User: The target is L-fucose mutarotase from the Terrabacteria group.

Target sequence: MLKGIPNIISPELLKILHEMGHGDEIVIGDGNFPAASNAQRLVRADGHNVPELLDAILKLFPLDTYVDSPVMLMSTTKDDPTPTIWAEYQAIIDKHQPSKMSEIERFAFYERTRDAYAVVATSETALYANIILKKGVI

Starting minibinder: MRRFRALSRAEQVAVLMREFAQDVRIYGRRALRELAEEAVRVYRRKLGDTPGFRSYERFVRRLLAERARR

All structures and binding effects here are computed, not measured.

In the first mutant, binder E19 lies against target Y110 and pairs with R114, while binder Y27 touches target R106, L127 and Y128 before substitution. Is E19→L + Y27→W going to bind worse?

Expert: Yes, it is predicted to bind far worse, with no reliable placement on the target. Losing the salt bridge or enlarging the ring could be responsible, but the effects cannot be separated. The starting design remains the current lead.

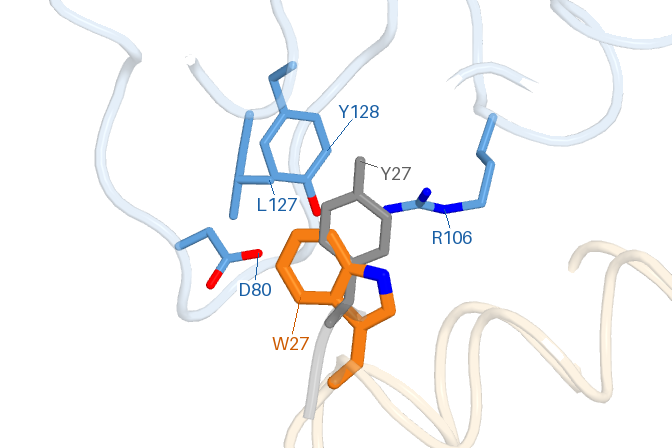
Y27→W is overlaid on the earlier pose near target D80, R106, L127 and Y128, with the old side chain gray, the new one orange and target residues blue. Each close-up shows one of several predicted models, with close polar atoms joined by dashes; a bond that most other predictions lack is treated as absent in the text.

User: Binder V13, in the first helix, makes no consistent target contact. Does V13→I compromise recognition?

Expert: No, predicted recognition is essentially unaffected, and isoleucine also stays off the target. Elsewhere, binder E19 gains a hydrogen bond to target N38, while binder Q22 and R30 lose polar links to target N32 and D80. The substitution is not kept.

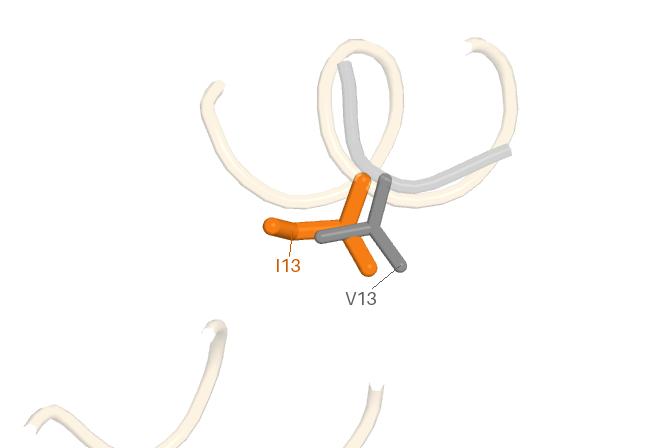
V13→I is shown with no target residue close enough to draw.

User: Binder L16, in the same helix, only grazes target E111 and R114. Would L16→E likely loosen the binder's hold?

Expert: Yes, the modelled hold is much weaker, and no dependable pose emerges. A charge here may disturb the binder's own hydrophobic packing or repel target E111.

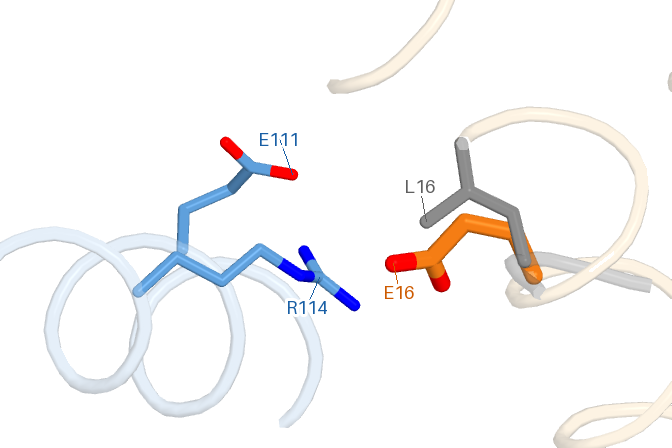
L16→E is overlaid on the earlier pose beside target E111 and R114.

User: Binder loop residue R5 hydrogen-bonds to target Q40 and forms a salt bridge with D115. Is R5→S going to bind worse?

Expert: Yes, far worse in the prediction, which leaves its position uncertain. Serine is short and uncharged, so it probably gives up links that help secure this particular lead.

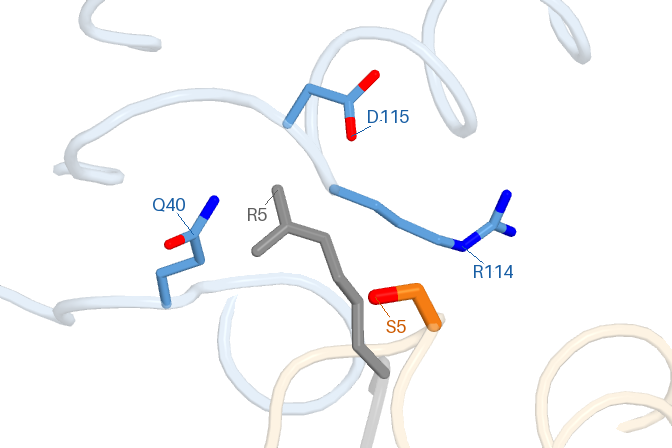
R5→S appears with target Q40, R114 and D115.

User: Binder E38, in the second helix, rests against target F107 and the similarly charged E105. Does E38→N compromise recognition?

Expert: Yes, predicted recognition suffers badly, and the complex is poorly defined. Removing charge repulsion might seem helpful, but asparagine may be too short to preserve glutamate's packing.

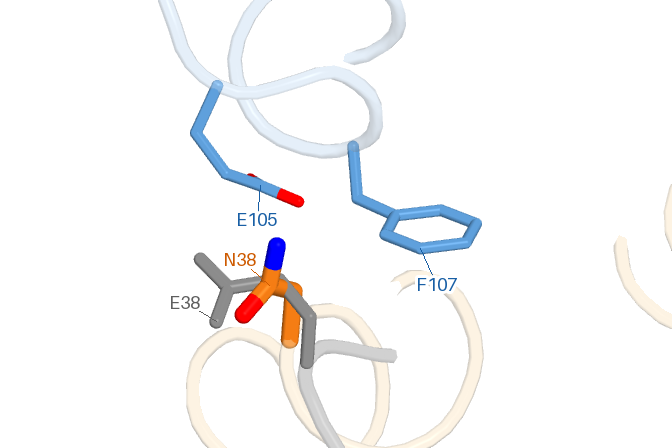
E38→N is overlaid on the earlier pose near target E105 and F107.

User: Would E38→R, replacing that same neighbor of target E105 and F107, likely compromise the hold?

Expert: Yes, the hold is expected to weaken, though less than with asparagine. No trustworthy pose supports a new salt bridge to target E105, so length and an opposite charge seem insufficient.

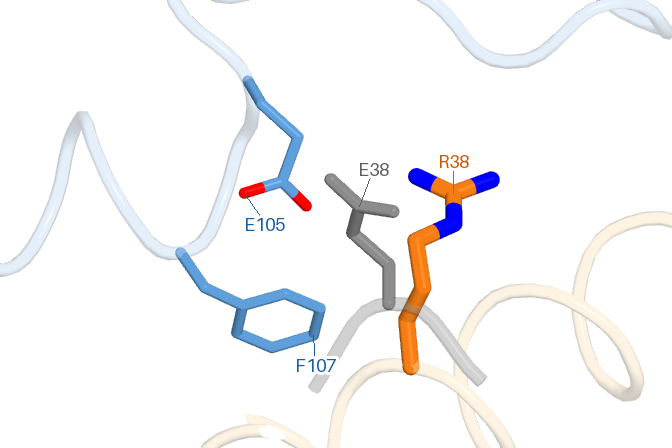
E38→R appears beside target E105 and F107.

User: Binder Q22 hydrogen-bonds to the backbone of target N32, and binder Y27 contacts target R106, L127 and Y128. Is Q22→R + Y27→F going to bind worse?

Expert: Yes, computed binding is worse, with no clear docking arrangement. Either the added charge or the missing tyrosine hydroxyl could matter on this first helix.

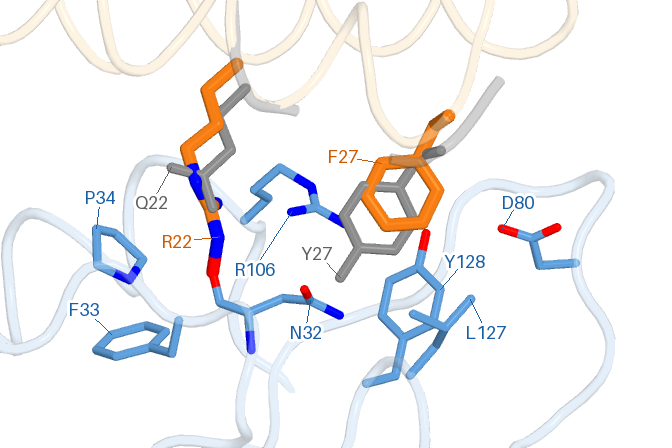
Q22→R + Y27→F appears with target residues including N32, R106, L127 and Y128.

User: Binder L32, in the second helix, has no stable contact with the target. Does L32→M compromise recognition?

Expert: No, predicted recognition improves greatly. Methionine reaches target R106 and F107, probably because its flexible, unbranched chain extends where leucine cannot. Binder E38 also gains a hydrogen bond to the backbone of target R106. Binder R30 switches its salt bridge from target D80 to D79, although binder E34 now sits near that same acid. This mutant becomes the current lead.

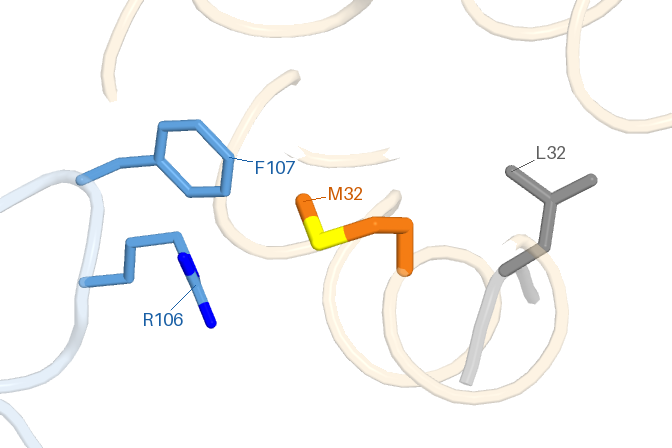
L32→M appears with target R106 and F107.

User: Binder I26, in the first helix, leans on target N32. Would I26→L likely weaken the hold?

Expert: Yes, the predicted hold weakens sharply. Leucine still touches target N32, while binder R30 loses its bridge to target D79. Side-chain branching may matter, but the contacts do not fully explain so large a drop.

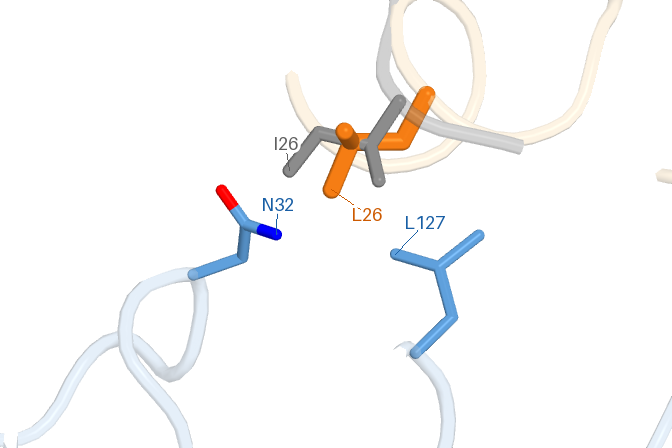
I26→L appears near target N32 and L127.

User: Binder Q22 now only brushes target N32. Binder E34 touches target T77 and K78 and hydrogen-bonds to the latter's backbone. Is Q22→R + E34→A going to bind worse?

Expert: Yes, modelled binding is far worse. Arginine bonds to the backbone of target N32, but alanine makes no lasting contact. Losing that grip on the target loop is a plausible cause, though Q22→R appears in both this and an earlier weaker mutant and may share the blame.

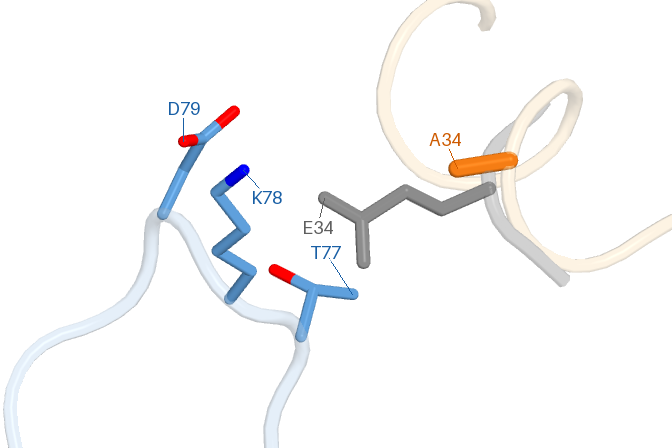
E34→A appears with target T77, K78 and D79.

User: In the current lead, binder R5 only skims target Q40. Does R5→A compromise recognition?

Expert: No, computed recognition is about the same, although alanine has no persistent target contact. The contrast with serine may reflect the different lead, in which arginine already contributes little. The current lead is unchanged.

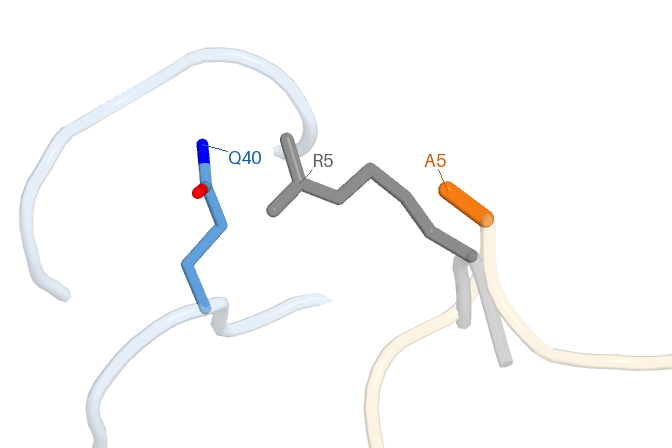
R5→A appears near target Q40.

User: Binder R5 is marginal at target Q40, while binder Y27 sits against target R106, L127 and Y128. Would R5→V + Y27→R likely compromise the hold?

Expert: Yes, severely, according to the prediction. Valine stays off the target. The new arginine pairs with target D80 and hydrogen-bonds to Y128, but brings positive charge near target R106, which loses its packing with binder M32 and L35. Since position 5 tolerates alanine here, Y27→R is the likelier cause, though it is not isolated.

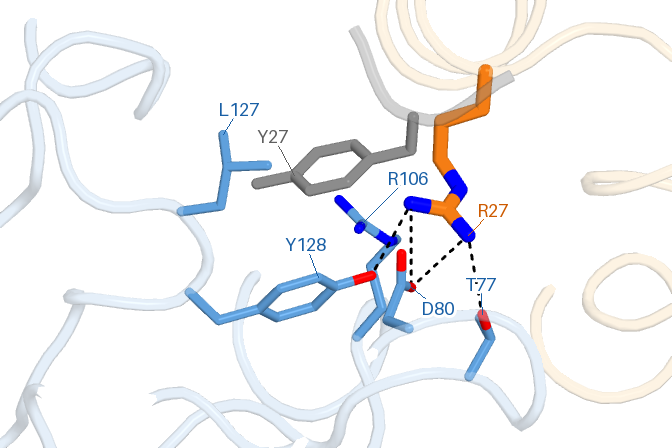
Y27→R appears with target T77, D80, R106, L127 and Y128.

User: Binder E19 and D23 both touch target Y110 and form salt bridges with target R114 and R106, respectively. Is E19→F + D23→Y going to bind worse?

Expert: Yes, it is expected to bind far worse, and no convincing pose remains. Neither ring can form a salt bridge, and together they may crowd target Y110.

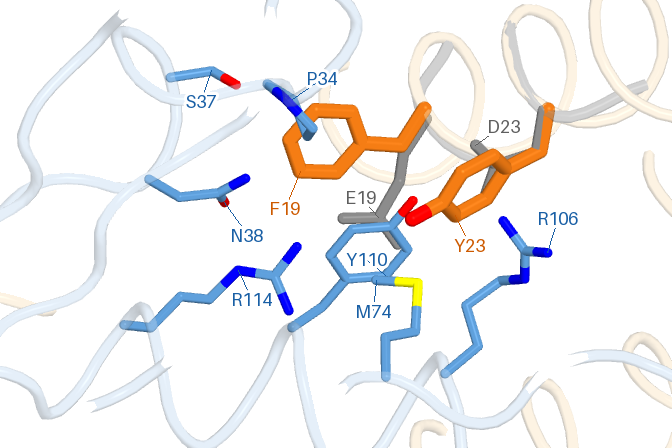
E19→F + D23→Y is overlaid on the earlier pose near target residues including P34, R106, Y110 and R114.

User: Binder R5 grazes target Q40, and binder E19 contacts target Y110 and R114. Does R5→A + E19→M compromise recognition?

Expert: No, predicted recognition improves. Alanine makes no steady contact, while methionine gives up the salt bridge and nestles against target P34, N38 and Y110. Binder Y43 gains a hydrogen bond to target E111, although binder M32 leaves target F107 and binder E38 loses its bonds to the target backbone.

Because R5→A alone is neutral, E19→M probably supplies the gain through flexible nonpolar packing. The weaker mutants with leucine or phenylalanine here each carry another substitution, so they do not rule those residues out. Both new substitutions join M32 in the current lead.

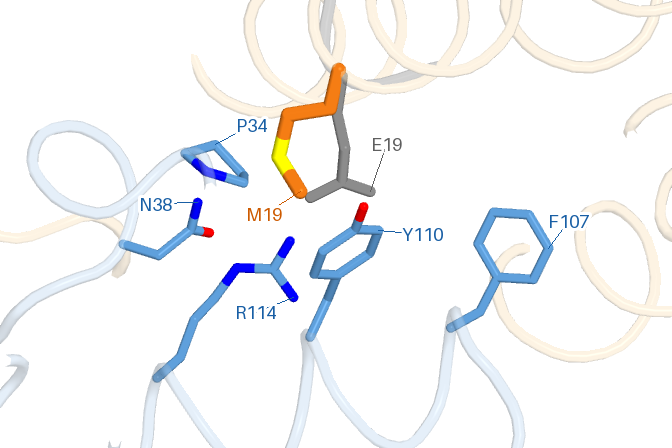
E19→M appears with target P34, N38, F107, Y110 and R114.

User: Binder D23 forms a salt bridge with target R106 and a hydrogen bond with Y110, lying against both. Would D23→F likely loosen the hold?

Expert: Yes, the computed hold is far weaker, without a reliable bound arrangement. Phenylalanine can make neither bond, which suggests that this spot depends on a small acidic partner.

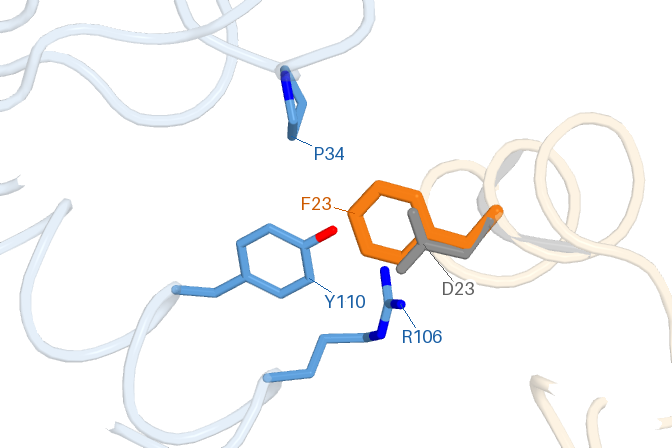
D23→F is overlaid on the earlier pose beside target P34, R106 and Y110.

User: Binder E38 still rests on target E105 and F107. Is E38→D going to bind worse?

Expert: Yes, predicted binding is far worse, and the pose is uncertain. Aspartate keeps the charge but is one carbon shorter. Taken with asparagine and arginine, this suggests that glutamate's particular reach and shape matter.

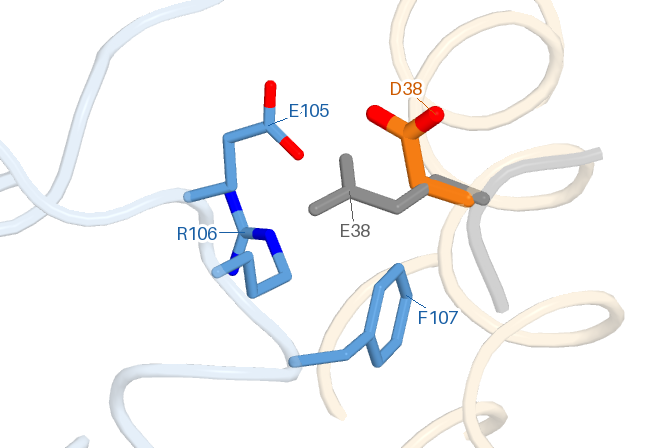
E38→D is overlaid on the earlier pose near target E105, R106 and F107.

User: Binder M17, in the first helix, has no sustained target contact. Does M17→Q compromise recognition?

Expert: Yes, modelled recognition falls steeply, with no settled placement. Interface contacts do not explain this, though a polar side chain might destabilize the binder's fold.

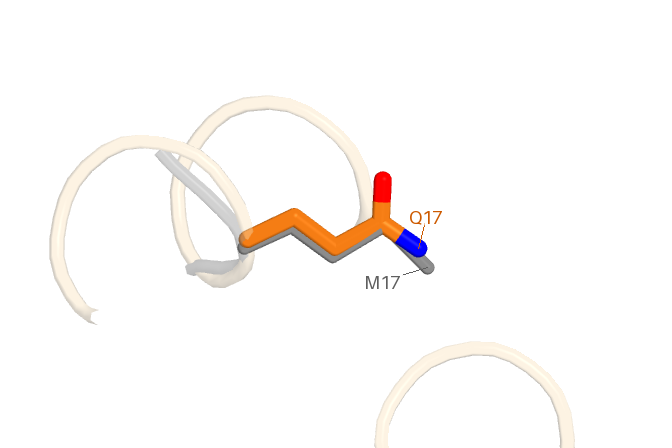
M17→Q is overlaid on the earlier pose, with no target residue near enough to draw.

User: Which design is best overall?

Expert: The design carrying R5→A + E19→M + L32→M is predicted to bind far better than the start, with a confidently modelled interface.

Final sequence: MRRFAALSRAEQVAVLMRMFAQDVRIYGRRAMRELAEEAVRVYRRKLGDTPGFRSYERFVRRLLAERARR

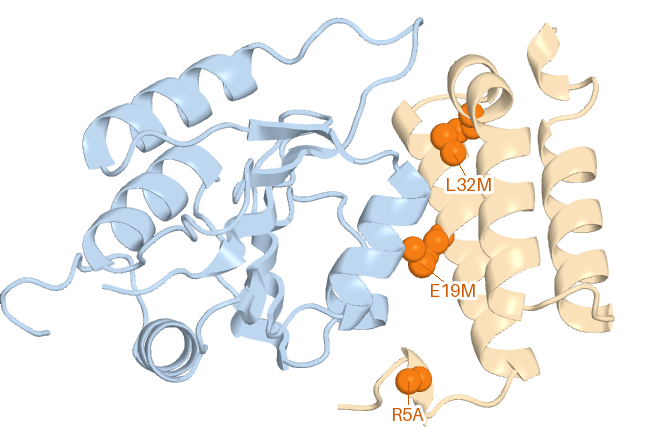
The final complex shows the target in pale blue and the binder in pale orange, with the substituted side chains as orange spheres.

User: What does this target want from a binder?

Expert: The predictions favor two helices gathered around target R106, F107 and Y110. Binder F20, L35, A39, V42 and Y43 give target F107 a hydrophobic surround, though none is varied here. A small acid at binder position 23 engages target R106 and Y110, while flexible methionines at binder positions 19 and 32 extend the packing.

Around that center, they favor keeping binder I26 against target N32, aromatic Y27 against target L127 and Y128, and glutamates at binder positions 34 and 38 to reach target K78 and F107. The evidence for binder positions 27 and 34 comes only from paired substitutions. Binder position 5 accepts alanine once M32 is present.

They disfavor bulky rings at binder position 23, shortening or reversing the charge of E38, and polar replacements for L16 or M17, even though those two hardly engage the target.